# Side-chain preferences at a minibinder interface with ribose 5-phosphate isomerase B

A phenylalanine in a surface loop marked the site on ribose 5-phosphate isomerase B, between an aspartate-bearing strand and a helix rich in acidic residues. Variants of an 85-residue helical minibinder were ranked against this surface, each compared with the running best. All structures and changes in binding were computed, and none was measured.

Target sequence: MKLVISADHAGFPLKEDVRAYLTKAGHEIVDLGAFNGNNPDDYPDFAELVGNAINEGVAKRGILICGSGVGVCVAANKIPGIRAGMCHDTYSAHQGVEHDDMNVVVLGARIIGAALAYEVVDAFIGAKFQATEERFKRRFNKVMAIEAKYRCGDGSTSKA

Starting binder sequence: QDFEYIVRRLVKVLKDQAKASFGAILASKAIDLLNLWRKQPEVIGSPAKARGVDEFIAALERFKRTGEFPELVAAADRFLEVLDQ

Folding the sequences together gives this model.
């Protein structure tokens, strides 16, 4: 699968591990940074990179990593078309895709180690939205309606 | 610690992705990394690398203003030639 990945400085070491793991498994990974773990940075920038890349069709799914995962998950969900979930277990990672069409998985580098992170991202990648299930389609449409109802402007992604 | 390896990966990402609408953000993050690398002994002690880094930073700043992707690619190729020396 083609994926975008990004992390702030706190998530950089885990991002490098996950990128290498998925590349070895045969996935095409577009790495949008951070590119150094020692340079202080602001996590919303990386959420914006991943969200814009998905909305422009660079990849259909993304992986975001920061210290706890909480802030970058909040930021990603501000971008129209992005459905981000913070997942530190395999059930949340595949269920979020299967039931809710989650397109961004978020990891906290202070929360999860590399071995579990590999299992979580594999579960995320391996899952498909159960589009034939009427209840999941209906709930998805209600989520998108909330986004449309409370957004101003054209609903497009932030410009780079 | 492996700045040059990361910088080379970054150059490839720029050549592949900077034409997208998020290219200016990506260029800004590249400038941040290059400014950090510019201060390291292996760049300070190499006039050719120091000039190459300074020229590529200037090209990234121009790209942020102009959006001229072919000019960025040419600058990236020149920069890689400097690193390969």
């Amino acid at each position: 699968m083609k994926l975008v990945i990004s992390a702030d400085h706190a998530g950089f070491p885990l991002k490098e591990d996950v990128r290498a793991y998925l590349t070895k498994a045969g996935h095409e990974i577009v790495d949008l940074g951070a590119f150094n773990g020692n340079n202080p940075d602001d996590y919303p920038d990386f959420a914006e990179l991943v969200g814009n890349a998905i909305n422009e069709g660079v990849a259909k799914r993304g992986i975001l990593i920061c210290g706890s995962g909480v802030g970058v998950c909040v930021a990603a969900n501000k971008i129209p078309g992005i459905r981000a979930g913070m997942c530190h277990d395999t059930y949340s990672a595949h269920q979020g895709v299967e039931h809710d069409d989650m397109n961004v998985v978020v990891l906290g580098a202070r929360i999860i180690g590399a071995a579990l992170a590999y299992e979580v991202v594999d579960a995320f990648i391996g899952a498909k939205f159960q589009a034939t299930e009427e209840r999941f389609k209906r709930r998805f449409n209600k989520v998108m309606a909330i986004e449309a109802k409370y957004r101003c402007g054209d609903g497009s992604t932030s410009k780079a | 610690q492996d700045f040059e390896y990361i910088v080379r990966r970054l150059v490839k990402v720029l050549k592949d992705q900077a034409k997208a609408s998020f290219g200016a953000i990506l260029a800004s993050k590249a400038i941040d990394l290059l400014n950090l690398w510019r201060k390291q002994p292996e760049v300070i002690g190499s006039p050719a690398k120091a000039r190459g880094v300074d020229e590529f930073i200037a090209a990234l700043e121009r790209f942020k203003r102009t959006g001229e992707f072919p000019e960025l690619v040419a600058a990236a190729d020149r920069f890689l030639e400097v690193l390969d020396q």

## Helix 1 and the start of helix 2

The first design, V13K, replaced a helix 1 valine that only grazed target Asp31 and Leu32. With this mutation, the predicted association deteriorated sharply. No reliable bound arrangement emerged, possibly because a long, charged side chain fitted poorly against the target strand.

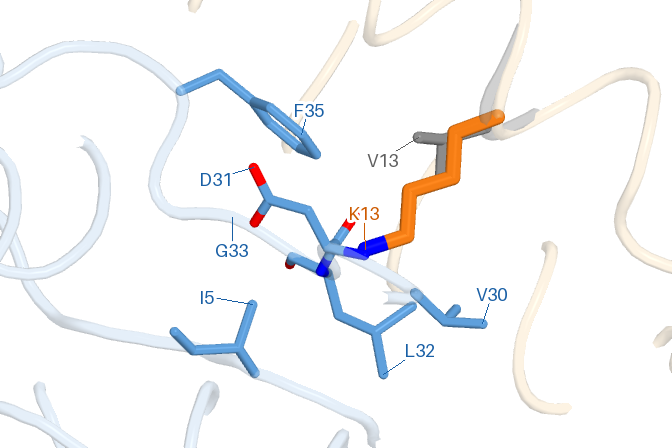
V13K laid onto the earlier design's pose, with the old side chain in gray, the new one in orange, and target residues including Asp31, Leu32 and Phe35 in blue. Only one of the repeated predictions is pictured each time, with dashes for its possible hydrogen bonds; the text counts only contacts that most of the models share.

Binder Gly23, in helix 2, had no persistent contact with the target. When the G23E variant was compared with the running best, its predicted binding was judged worse. The binder could not be placed with confidence, so any explanation was tentative, but added negative charge may have been unfavorable near the target's acidic helix.

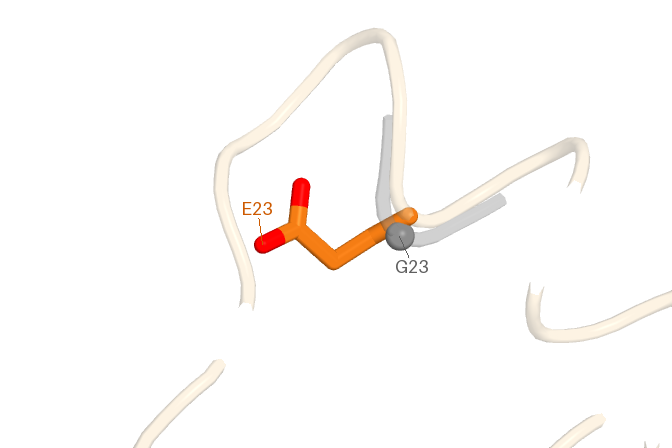
G23E, with no target residue close enough to be drawn.

I25Y put an aromatic ring in place of a helix 2 isoleucine that rested against target Glu48 and Leu49. This design was predicted to bind about as tightly as the running best and was not kept. Tyr25 touched only Leu49, while binder Lys29 lost its contacts with target Asp45 and Phe46, including the salt bridge. The contacts did not explain why these losses cost so little.

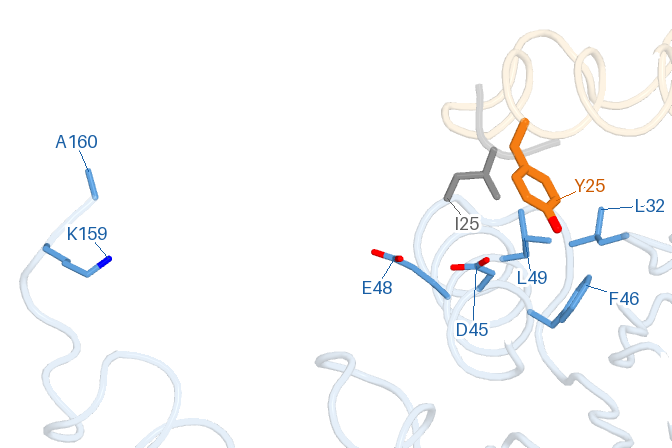
I25Y beside target Asp45, Phe46, Glu48 and Leu49.

Variant G23I, which gave the non-contacting binder glycine a branched hydrophobic side chain, showed essentially no change in computed affinity. Ile23 found no lasting partner, although binder Gln17 gained contact with target Val58. Since bulk was tolerated here, charge seemed the likelier problem with glutamate. The starting design remained the running best.

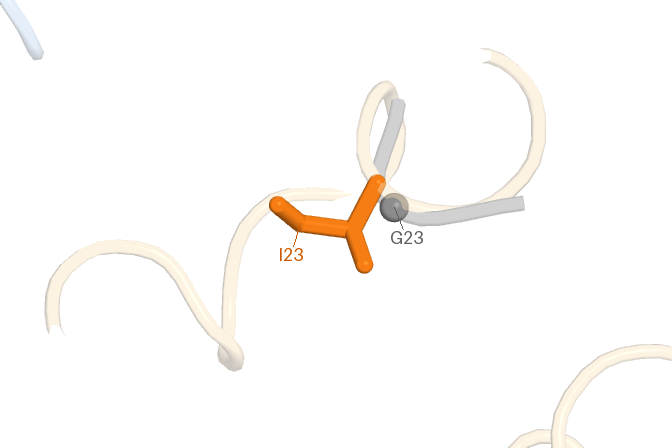
G23I, with no target residue within drawing distance.

## The end of helix 1 and a position on helix 4

Binder Gln17, near the end of helix 1, lay against target Val30. In the Q17Y variant, modelled binding was stronger than in the running best. Tyr17 spanned target Val30 and Val58 and formed a hydrogen bond with target Lys2. Elsewhere, binder Lys29 and Leu36 gained contacts with target Phe35 and Asn36, respectively. The ring probably covered the nonpolar valines better than a flexible amide could, and Q17Y was carried forward.

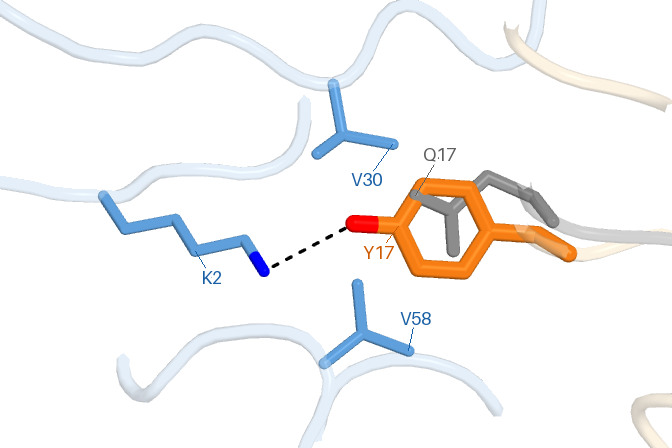
Q17Y with target Lys2, Val30 and Val58.

R62E reversed the charge of a helix 4 arginine that made no sustained contact with the target. With this mutation, the predicted association seemed to hold. Glu62 likewise stayed clear of the target, which probably accounted for the indifference, and the mutation was not retained.

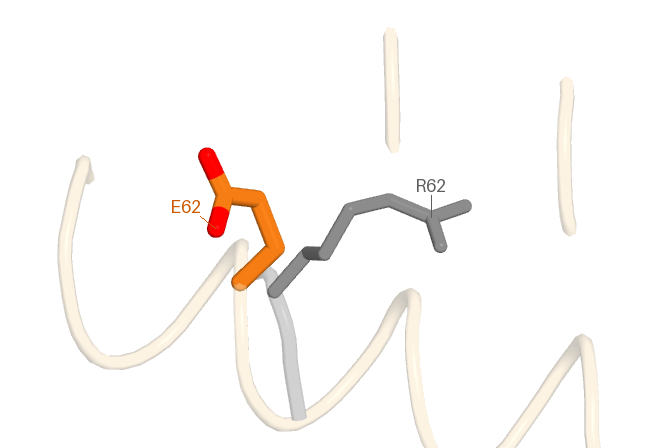
R62E, with no target residue near enough to appear.

## Positions facing the target strand

V13R introduced arginine where the binder's valine had lightly brushed target Asp31 and Leu32. Set against the running best, the variant was predicted to bind worse. Arg13 made only glancing contact with Asp31. Binder Tyr17 lost its hydrogen bond to target Lys2, and binder Leu26 and Lys29 separated from target Leu32 and Phe35, respectively. Together with V13K, this suggested that long cationic side chains disturbed the surrounding fit, despite the nearby aspartate.

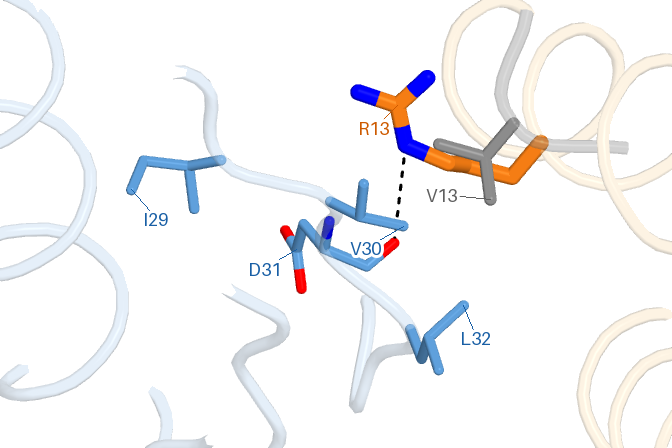
V13R alongside target Ile29, Val30, Asp31 and Leu32.

L26R exchanged a helix 2 leucine nestled against target Leu32 and Phe35 for arginine. The design was expected to bind far more loosely. It yielded no dependable model of the complex, but a likely cause was the cost of burying a charge among hydrophobic side chains.

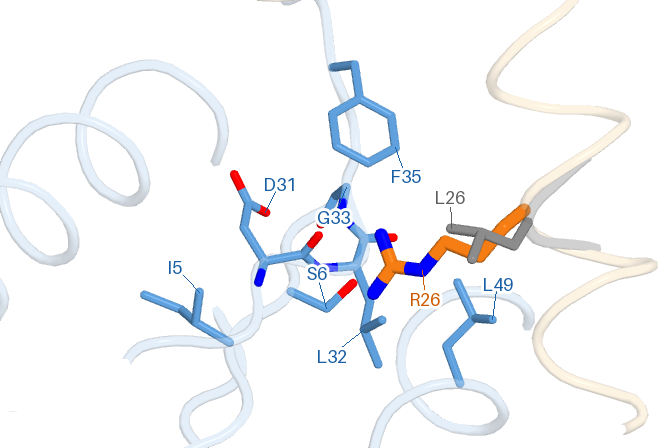
L26R laid onto the earlier design's pose, near target Leu32, Phe35 and Leu49.

Binder Arg9, in helix 1, formed salt bridges with target Glu16 and Asp31. It also sat near the like charges of target Lys15 and Arg19, touching the latter. Variant R9S showed a large loss in predicted affinity, and its placement on the target was uncertain. Short, neutral serine could not replace the salt bridges, which had presumably outweighed the neighboring repulsion.

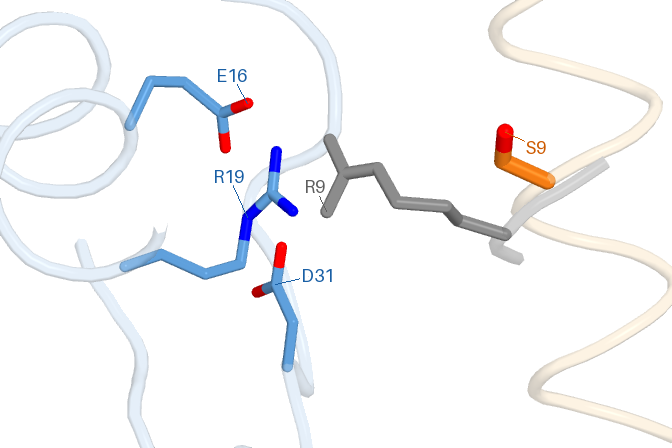
R9S with target Glu16, Arg19 and Asp31.

R9W replaced the same salt-bridging arginine with tryptophan. In this variant, computed binding was weaker than in the running best, again without a trustworthy bound structure. The ring may have offered some packing that serine could not, but both results pointed to a need for positive charge. The Q17Y design remained the running best.

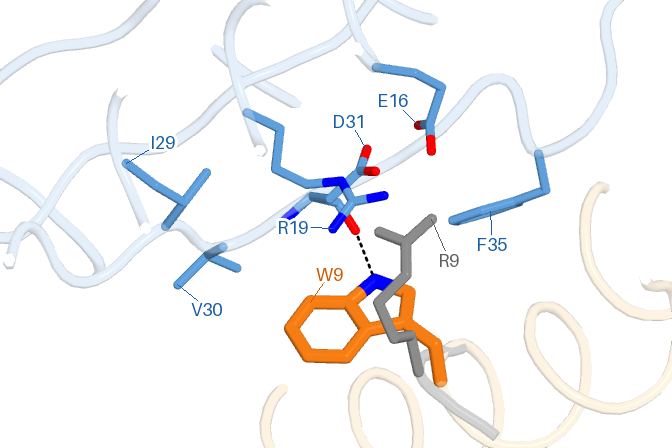
R9W among target Glu16, Arg19, Asp31 and Phe35.

## Along the target's acidic helix

A20Y enlarged an alanine, in the loop between binder helices 1 and 2, that scarcely reached target Glu56. With this mutation, the predicted association improved greatly. Tyr20 lay against target Glu56 and Val58, binder Val13 gained contact with target Phe35, and binder Leu26 traded Phe35 for target Leu49. Binder Arg9 no longer leaned on target Arg19, and binder Tyr17 lost its hydrogen bond to target Lys2, suggesting that this bond was dispensable. The new ring probably extended the covered surface around Val58. A20Y joined Q17Y in the running best.

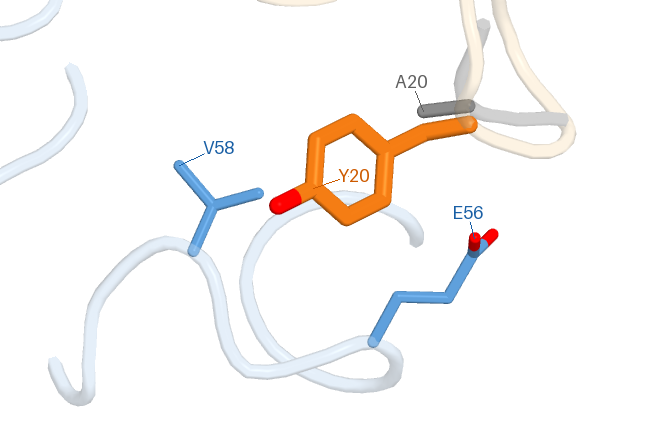
A20Y next to target Glu56 and Val58.

Binder Lys29, in helix 2, ran along target Asp45 and Phe46 and formed a salt bridge with the aspartate. The K29F variant was assessed against the running best, and its modelled binding was judged far worse. Phe29 touched target Gly33, Phe35, Phe46 and Leu49, and binder Arg9 regained target Arg19. However, the salt bridge was gone, and binder Ile25, Leu26 and Leu36 lost contact with target Glu48, Leu49 and Asn39, respectively. Because I25Y had lost the same salt bridge at little cost, disturbed seating of helix 2 probably contributed. The lysine was kept.

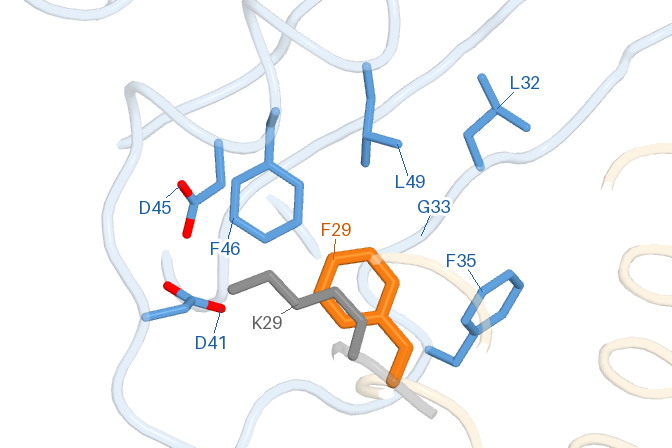
K29F amid target Gly33, Phe35, Asp45, Phe46 and Leu49.

## The target's Phe35 loop and the binder's connecting loop

L10S placed a small polar residue in helix 1, where leucine had leaned on target Phe35. The design was predicted to bind much like the running best and was not adopted. Ser10 still touched Phe35, and binder Arg9 now reached the ring too, perhaps compensating for the smaller side chain.

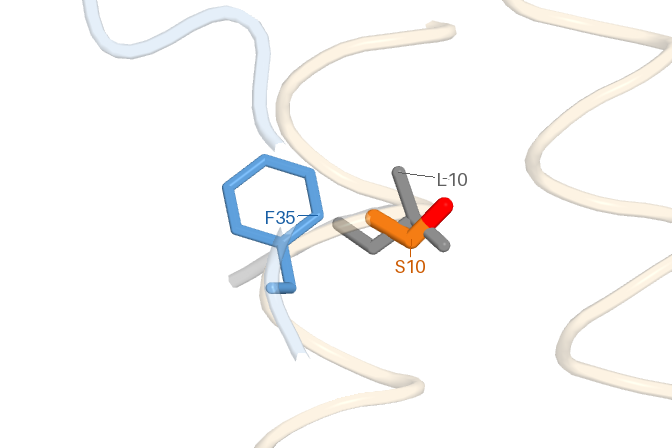
L10S beside target Phe35.

Variant A18G removed the methyl group from a binder loop alanine with no stable target contact, and it showed no appreciable change in computed affinity. Gly18 also lacked a partner, suggesting that the position contributed little to the interface. The running best was unchanged.

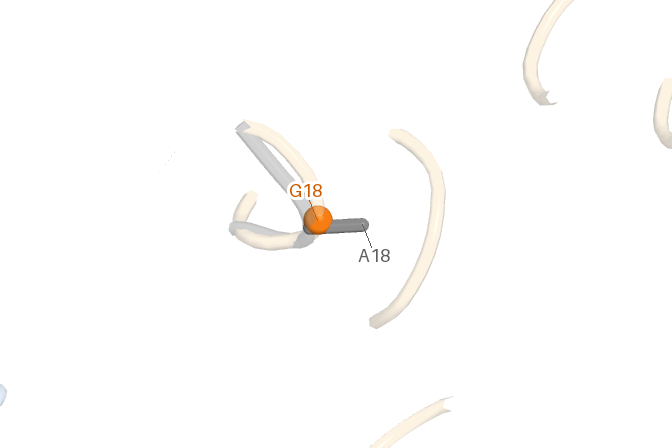
A18G, with no target residue close enough to be shown.

Binder Ile6, early in helix 1, rested on target Phe35. In the I6N variant, predicted binding was stronger than in the running best. Asn6 preserved that contact and added a hydrogen bond to the Phe35 backbone, while binder Arg9 also settled against Phe35. Loops often leave backbone polar groups unpaired, and the amide probably helped by satisfying one, which isoleucine could not do. I6N was retained.

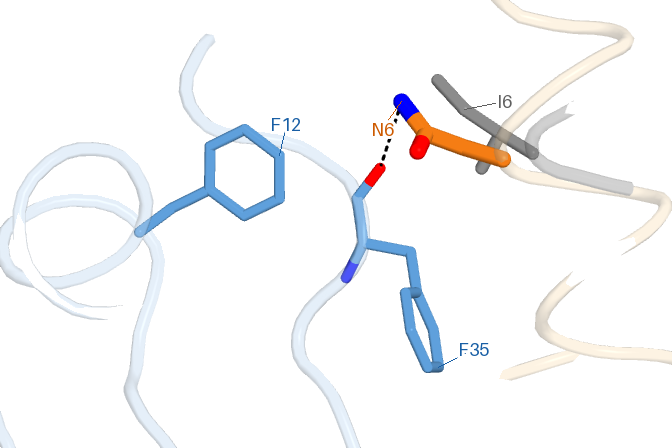
I6N with target Phe12 and Phe35.

## The interface as a whole

The best design overall combined I6N, Q17Y and A20Y. It was predicted to bind far better than the starting design, and its interface was modelled with confidence.

Final binder sequence: QDFEYNVRRLVKVLKDYAKYSFGAILASKAIDLLNLWRKQPEVIGSPAKARGVDEFIAALERFKRTGEFPELVAAADRFLEVLDQ

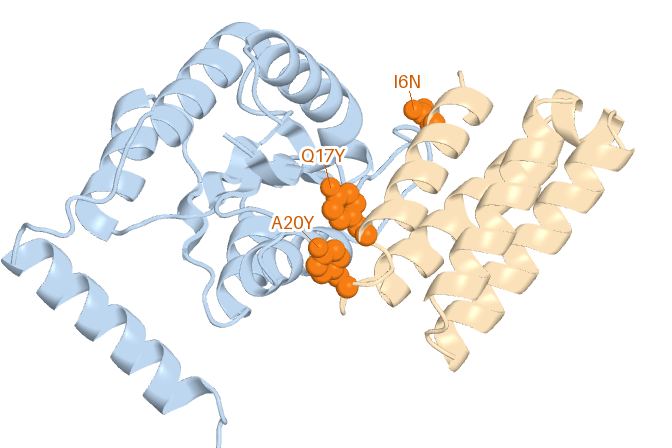
The whole final complex, with the target in pale blue, the binder in pale orange, and the side chains changed by I6N, Q17Y and A20Y as orange spheres.

The predictions favored a hydrophobic center bordered by well-placed polar groups. At the center, binder Leu26 met target Leu32 and Leu49, and compact Val13 met target Phe35. Binder Phe22, which was never varied, covered the same leucines along with target Asn52 and Ala53, while binder Ile25 lay on target Glu48 and Leu49. At one edge, tyrosines were preferred at binder positions 17 and 20, over target Val30, Val58 and Glu56, beside the hydrogen bonds from binder Ser21 to Glu56. The favored polar anchors were asparagine at binder position 6 for the target's Phe35 backbone, arginine at 9 for target Glu16 and Asp31, and lysine at 29 for target Asp45 and Phe46.

The binder tolerated serine at position 10, glycine at 18, isoleucine at 23, tyrosine at 25 and glutamate at 62, without predicted benefit. The predictions argued against long cationic side chains at positions 13 and 26, glutamate at 23, and the replacement of Arg9 or Lys29 with neutral residues, even aromatic ones able to offer new packing.